# Reading a minibinder's interface with ribonuclease VapC

The starting design is a 70-residue helical minibinder modelled against ribonuclease VapC from Candidatus Uhrbacteria. All structures and binding changes described here are computational predictions, not experimental observations.

Target sequence: MTYLLDTDVVIDHLRKRQRLHDEVIATGCGISMLSWGELAYGAQKSSFPETSMAVVDDFLRENGVALVELSREIMRAYAHERARLEKKGEGLDQFDLLIAATALAHSLILVTRNTKHFSRIEGLRLAGE

Starting binder: MKEKYEEVKKLLKSVPFKSVKGLKEKLIEIASKSSDEVVKEVGKKAKDLPLGMPDDFMKDVKKEFEKLGQ

Computed backbone of the complex, before any changes:
Amino acid sequence: MTYLLDTDVVIDHLRKRQRLHDEVIATGCGISMLSWGELAYGAQKSSFPETSMAVVDDFLRENGVALVELSREIMRAYAHERARLEKKGEGLDQFDLLIAATALAHSLILVTRNTKHFSRIEGLRLAGE
Amino acid sequence: MKEKYEEVKKLLKSVPFKSVKGLKEKLIEIASKSSDEVVKEVGKKAKDLPLGMPDDFMKDVKKEFEKLGQ
């Protein structure tokens, strides 16, 4: 697994707004448990919740997208970066910090369209989509 | 046209689907059996609509109703 997909990148792919590059899928990718939660929440808000959830599940299965669970290692990286950025007055949304911490703990490249936003995270490798 | 769209949407929401393809096929079935010519025409147009997320598919269906109501 090489890439961690930001939630918005997956949403844009599923909604046919911007397709994921075949290379990202073929090389190996995953999503954070947090991103899965956001996708499930979006499905629950749909006029067709069961259908929406099935589309998400099919995407993950058909493309071999790994689901990355939270761990103490992720939470340590999260705590470190949160404290560092707050000392500098550069705090990020805690959800974004947890996604970034997942990528840091697993040495993954974060695929996001918001590279400027995440560039504040020390040591985080980024790919734009 | 909004009223016709909402009636079709209500019928589709009454049945759970495991795919957008299934949702689309049911829409086409409903439309083919309808006595309403606008609903029938929407069903014909729906055959060519892309299969994204369900709400996006339904938004495209709504647009087809709106086009025919002009």

The binder's L12, K13, L23, P54 and M58 gather around the target's F48, a loop residue. Next door, binder D55 hydrogen-bonds to target S46 and the backbone of S47, and binder K9 also bonds to S47. Binder M53 lies on the target's L14, R15, S52 and V55, while binder D56 forms a salt bridge with R15.

Each new design mutates the best one so far, the working design, and is compared with it.

## 1. What do L12V and D56E do together?

Binder L12, in helix 1, packs on target F48, and binder D56, in helix 4, pairs with target R15. With both mutated, the modelled interaction gets weaker. Valine still reaches F48, but glutamate rests against R15 without a salt bridge. The longer acid may place its charge poorly, though the smaller valine could share the blame.

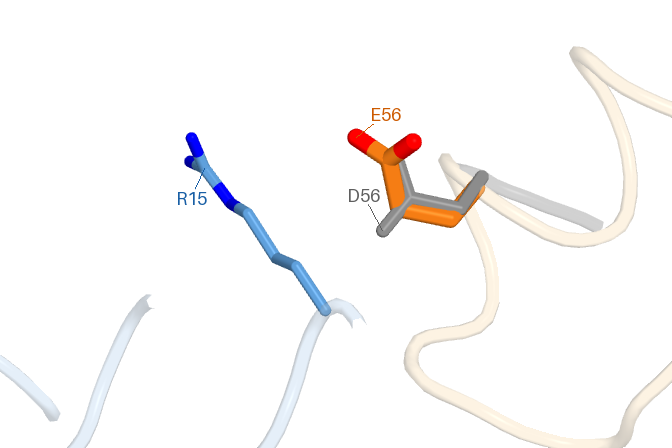
Binder D56E beside target R15, with the old side chain gray, the new one orange and target residues blue. In every panel, a dashed line is a polar contact in that particular model; the text goes by what most predictions agree on, which may be fewer bonds.

## 2. Is there room for G52W?

The binder's loop residue G52 only grazes target L14 and K16. The tryptophan design underperforms in silico and has no reliable placement on the target. The loop may need glycine's flexibility or lack space for a large ring.

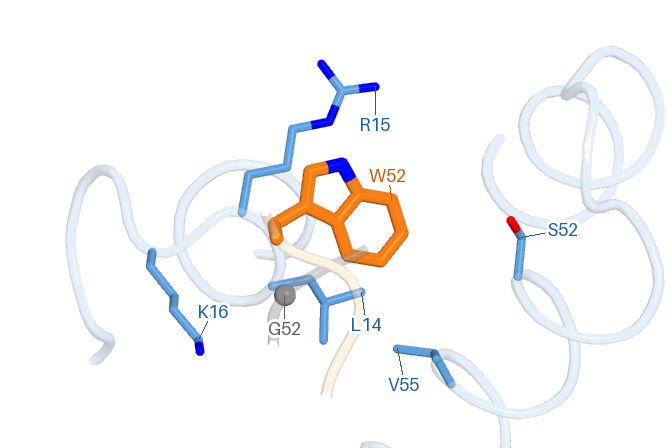
G52W near target L14, R15, K16, S52 and V55.

## 3. How does L23M compare?

Binder L23, in helix 2, packs against target F48. Methionine outperforms it in silico, and L23M joins the working design. The contact partner remains F48, so any gain is probably one of fit: an unbranched, flexible side chain may settle more comfortably against the ring.

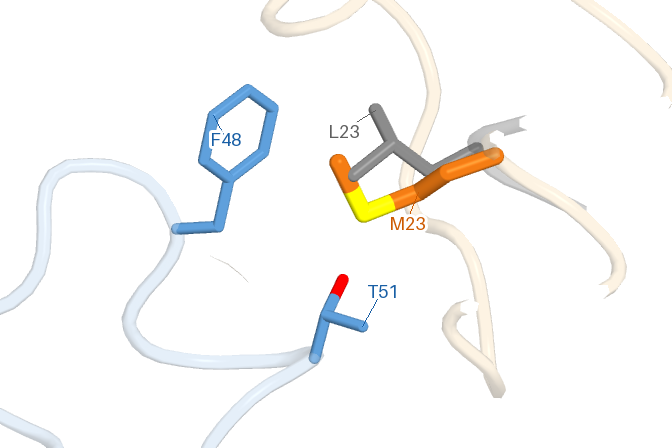
L23M with target F48 and T51.

## 4. What comes of pairing K9A with D55F?

Binder K9 hydrogen-bonds to target S47, and binder D55 to S46 and the S47 backbone. The modelled interaction becomes much weaker, leaving no dependable pose. Neither new side chain can form those hydrogen bonds, a plausible cause, but their separate costs are unknown.

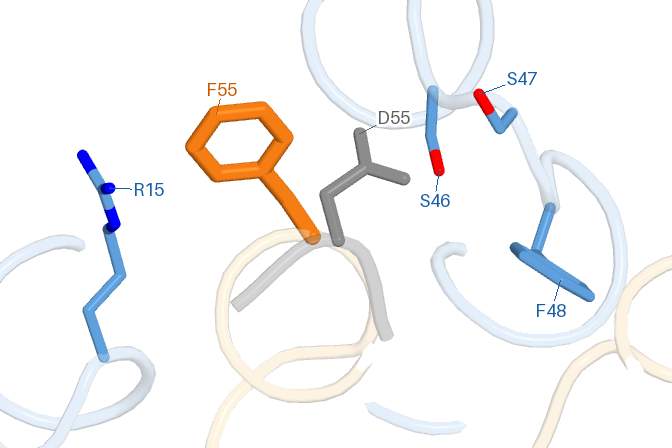
D55F overlaid on the earlier design's pose, near target R15, S46, S47 and F48.

## 5. How does L12Y meet the target's ring?

This mutation offers target F48 an aromatic neighbor in place of the binder's leucine. It underperforms by a wide margin in silico. Tyrosine does pack on F48, but binder K13 no longer does, suggesting that the bulkier side chain disturbs the cluster.

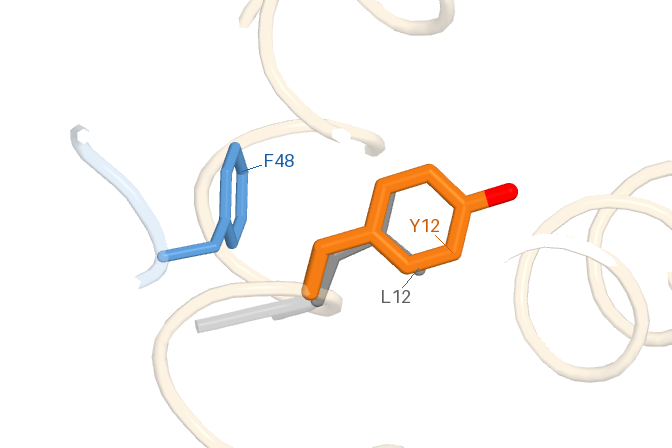
L12Y beside target F48.

## 6. What happens with K13T and D55T?

Binder K13 leans on target F48, while binder D55 bonds to the target's S46–S47 loop. Two threonines make the modelled interaction far weaker. T13 keeps its contact, but T55 merely brushes S46 and binder L12 leaves F48. New packing, of binder P16 on target E50 and binder M23 on target T51, evidently falls short. The lost hydrogen bonds are a likely contributor, although K13T may also matter.

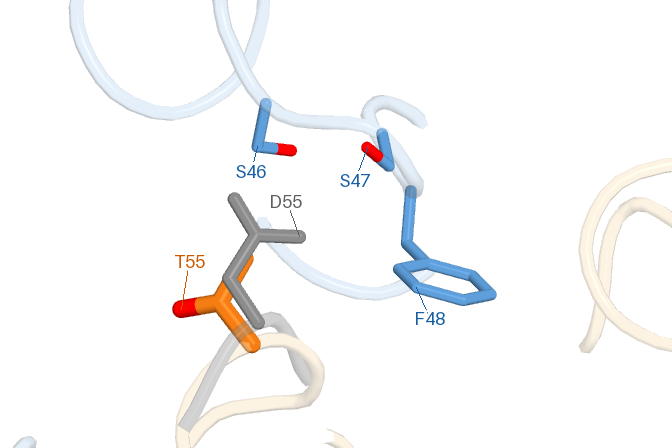
D55T with target S46, S47 and F48.

## 7. Does L12N suit its surroundings?

Asparagine is close in size to binder L12, which packs on target F48, but it is polar. In silico, the design underperforms badly. N12 makes no consistent target contact, probably because an amide is a poor substitute for hydrocarbon beside a phenyl ring.

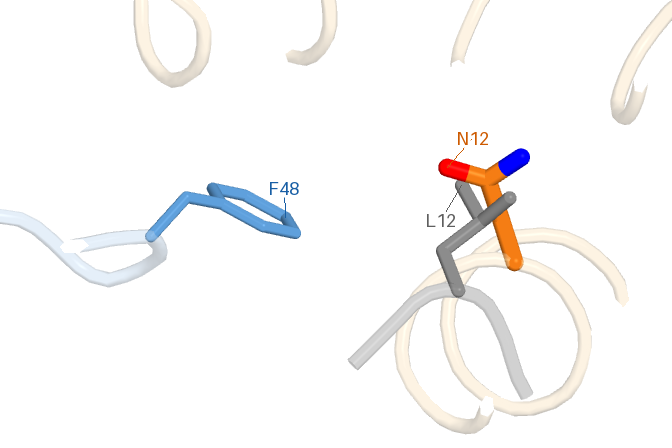
L12N near target F48.

## 8. What is the effect of F17A with M53W?

Both positions lie in binder loops. F17 hydrogen-bonds through its backbone to target T51, and M53 covers target L14, R15, S52 and V55. The modelled interaction gets stronger, and both mutations are carried forward.

Alanine preserves the backbone bond, which needs no particular side chain. Tryptophan keeps methionine's partners and extends to target A43 and V56. Elsewhere, binder P16, M23 and P54 gain packing on target E50, T51 and V55, respectively. A broad ring filling a largely nonpolar patch is an attractive explanation, but neither mutation is tested alone.

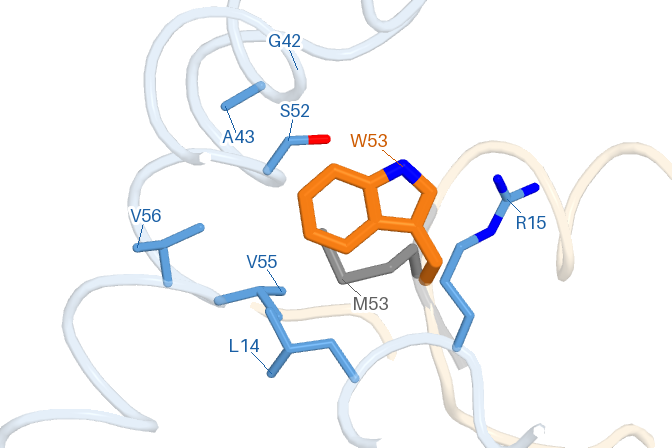
M53W among target L14, R15, G42, A43, S52, V55 and V56.

## 9. How does P54F fit into helix 4?

Binder P54 nestles against target F48, T51, S52 and V55. Phenylalanine greatly weakens the modelled interaction, and the binder has no convincing docked position. The ring may be too large for this space, and proline's backbone constraint is gone too.

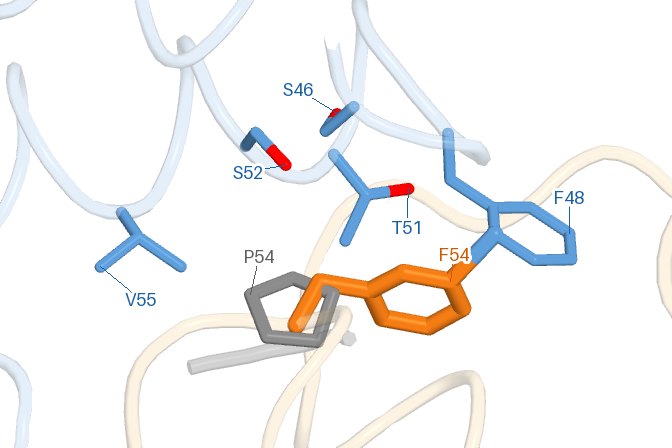
P54F with target S46, F48, T51, S52 and V55.

## 10. Where do L12A and L51Y lead?

Binder L12 packs on target F48, whereas L51, in a binder loop, hardly reaches target K16. The pair heavily underperforms in silico. Tyrosine stays just as peripheral, alanine nearly loses F48, and binder M23 comes off target T51. Alanine is probably too short for this job, though a cost from L51Y cannot be excluded.

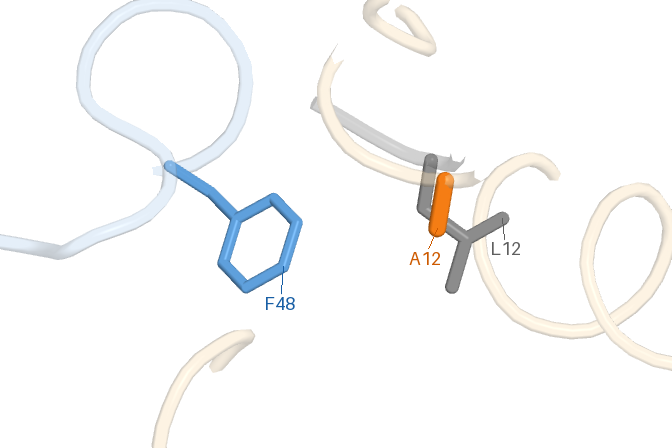
L12A beside target F48.

## 11. Does K24L make a difference?

Binder K24, in helix 2, has no lasting contact with the target. With leucine there, the modelled interaction is much weaker and the pose is uncertain. The contacts offer no explanation.

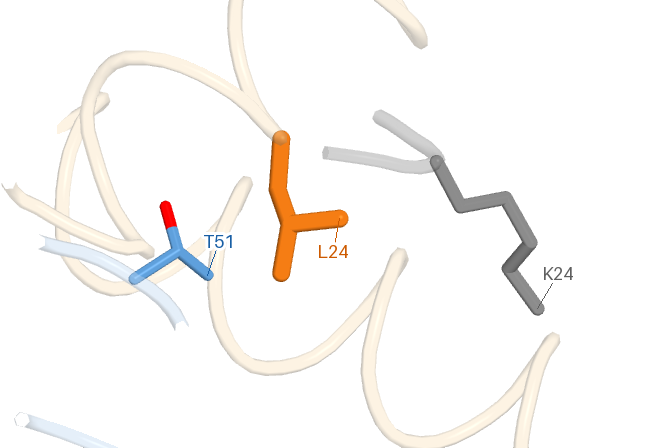
K24L overlaid on the earlier design's pose, near target T51.

## 12. How do M23Q, D55L and D56S combine?

Binder M23 packs on target F48 and T51, binder D55 bonds to target S46 and S47, and binder D56 pairs with target R15. This design underperforms severely in silico, with no trustworthy pose. It makes a nonpolar contact polar and removes both acids, so any of the mutations could contribute.

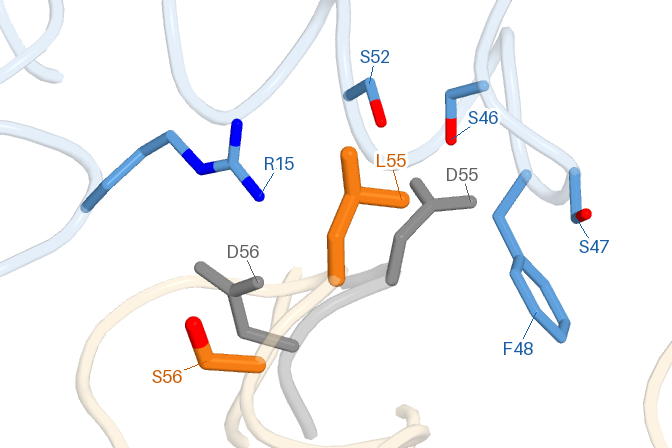
D55L and D56S overlaid on the earlier design's pose, near target R15, S46, S47, F48 and S52.

## 13. What does P54S change?

Serine puts a small polar group where the binder's proline packs on target F48, T51, S52 and V55. The modelled interaction weakens sharply. S54 hydrogen-bonds to target S52, but the packing disappears, as does binder D55's bond to target S46. Since both a larger and a smaller residue fare poorly, proline's particular shape and rigidity seem to matter.

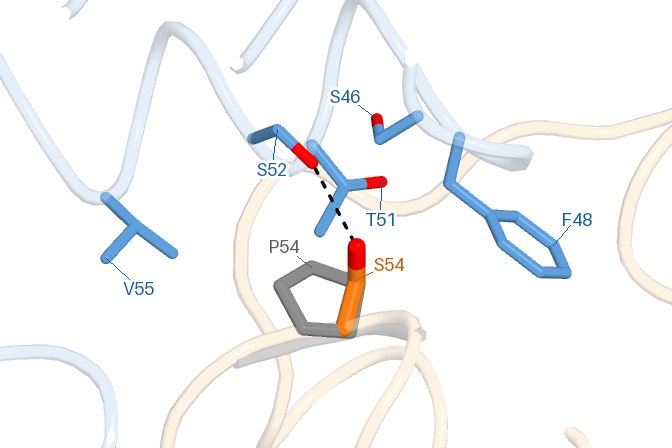
P54S with target S46, F48, T51, S52 and V55.

## 14. What about L12Q with P54Y?

Binder L12 and P54 both touch target F48, and the proline also meets T51, S52 and V55. The double mutant falls far behind in silico and cannot be placed with confidence. Either mutation might suffice, as they resemble the earlier L12N and P54F.

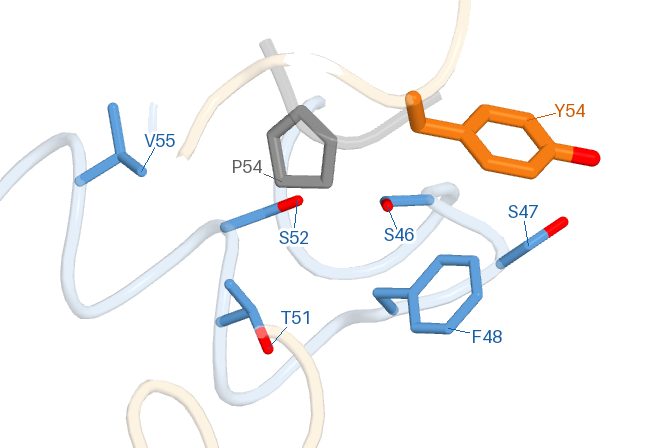
P54Y overlaid on the earlier design's pose, near target S46, S47, F48, T51, S52 and V55.

## 15. What follows from K9G, L12V and L51R?

In the working design, binder K9 and L12 both pack on target F48, while binder L51 skims target K16. The modelled interaction gets far weaker. R51 gains a backbone hydrogen bond with K16, but G9 loses steady contact and V12 scarcely meets F48. Trimming helix 1's side chains probably leaves the ring poorly covered, and glycine may also loosen the helix.

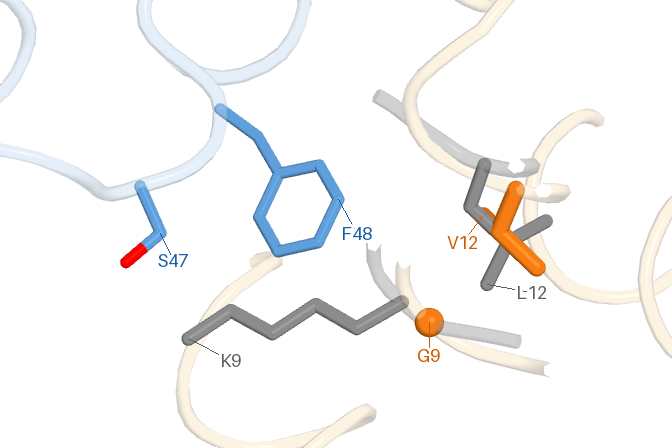
L12V and K9G near target S47 and F48.

## 16. How do the aspartates of P16D and W53D fare?

Binder P16 rests on target E50, and binder W53 spans the patch around target L14 and V55. The design underperforms dramatically in silico.

D16 packs on target F48 and E50 and hydrogen-bonds to T51 and the E50 and T51 backbones, but brings its negative charge close to E50's. D53 forms a salt bridge with target R15 and gives up the rest of the patch. Binder P54 also loses target V55, and binder D55 a bond to S47. The new polar contacts apparently cannot offset lost packing and possible repulsion.

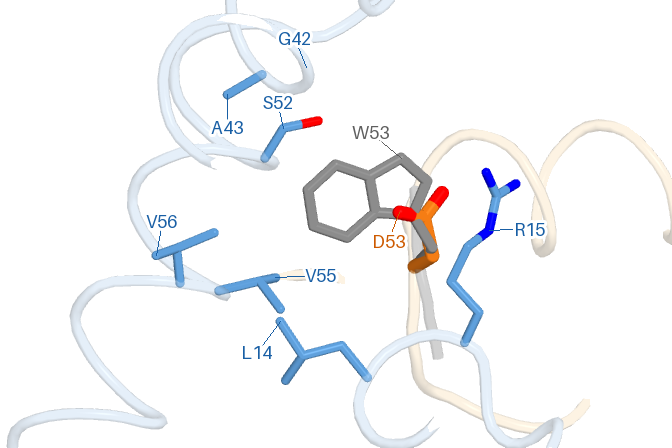
W53D among target L14, R15, G42, A43, S52, V55 and V56.

## 17. What do A17Y, V20G and W53D do as a set?

Binder A17 bonds through its backbone to target T51, binder V20 lightly touches target T51 and V55, and W53 covers the nonpolar patch. Here the modelled interaction is much weaker, with no settled pose. W53D recurs from the previous design, making it a suspect, but added bulk at 17 or glycine in helix 2 could also hurt.

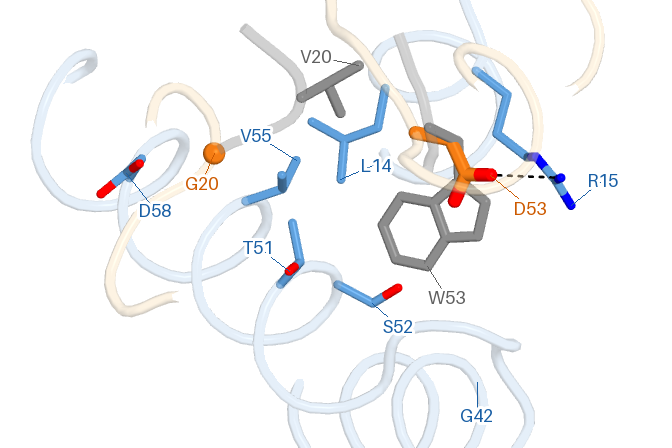
W53D and V20G near target L14, R15, G42, T51, S52, V55 and D58.

## 18. Can M23K fill the same role?

Lysine is long and flexible like binder M23, which packs on target F48 and T51, but ends in a charge. It underperforms markedly in silico. K23 keeps both partners, yet binder P16 loses target E50, and binder D55 loses its bond to S46 while gaining packing on S47. A charge in this nonpolar cluster may be costly and shift its neighbors.

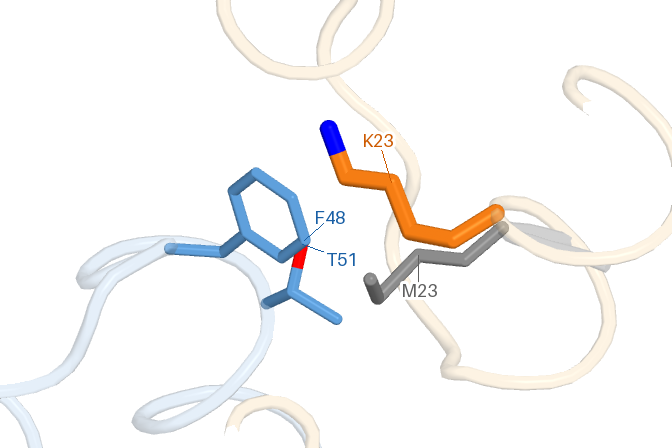
M23K with target F48 and T51.

## 19. What do K24L, L49Y and K62E do away from the interface?

None of the binder's K24 (helix 2), L49 (a loop) or K62 (helix 4) touches the target consistently. The triple mutant outperforms the working design in silico and replaces it. The new residues make no steady contact either, so the interface does not explain the gain. An effect on the binder's fold or charge is possible. K24L alone did much worse, so its effect appears to depend on the accompanying mutations.

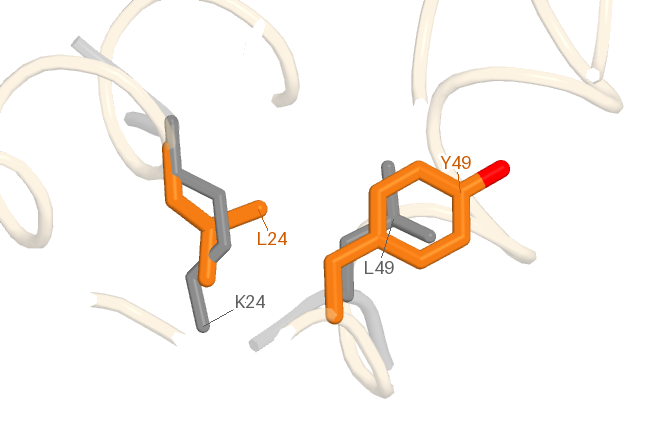
K24L and L49Y, with no target residue close enough to draw.

## What does this target ask of a binder?

Design 19 is the best overall, carrying F17A, L23M, K24L, L49Y, M53W and K62E. It far outperforms the starting design in silico, and its interface is predicted with confidence.

Final binder: MKEKYEEVKKLLKSVPAKSVKGMLEKLIEIASKSSDEVVKEVGKKAKDYPLGWPDDFMKDVEKEFEKLGQ

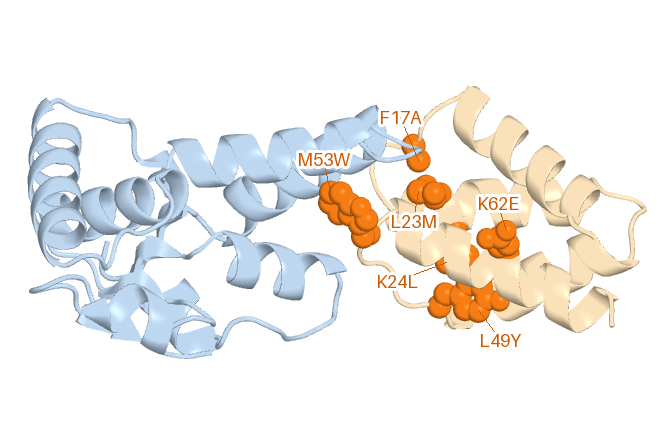
The final complex, with the target pale blue, the binder pale orange and side chains that differ from the start as orange spheres.

The predictions favor a close-fitting, mostly nonpolar enclosure for target F48, built from binder L12, K13, M23, P54 and M58. Leucine suits position 12 better than the larger or polar residues tried, and designs that shorten it also lose ground. Position 23 prefers methionine to leucine or lysine, and 54 prefers proline. Position 58 goes untested.

On the patch around target L14, A43, V55 and V56, the models favor a broad hydrophobic residue at binder 53, with tryptophan succeeding alongside F17A. Position 17 meets target T51 through its backbone, so alanine is enough. The favored designs keep aspartate at binder 55 for target S46 and S47, and at 56 for target R15, although these positions are only ever changed in combination.

The predictions argue against bulk at binder 52 or 54, charge at 23, and acids at 53 or beside target E50. Above all, they discourage trading snug packing for an extra hydrogen bond or salt bridge.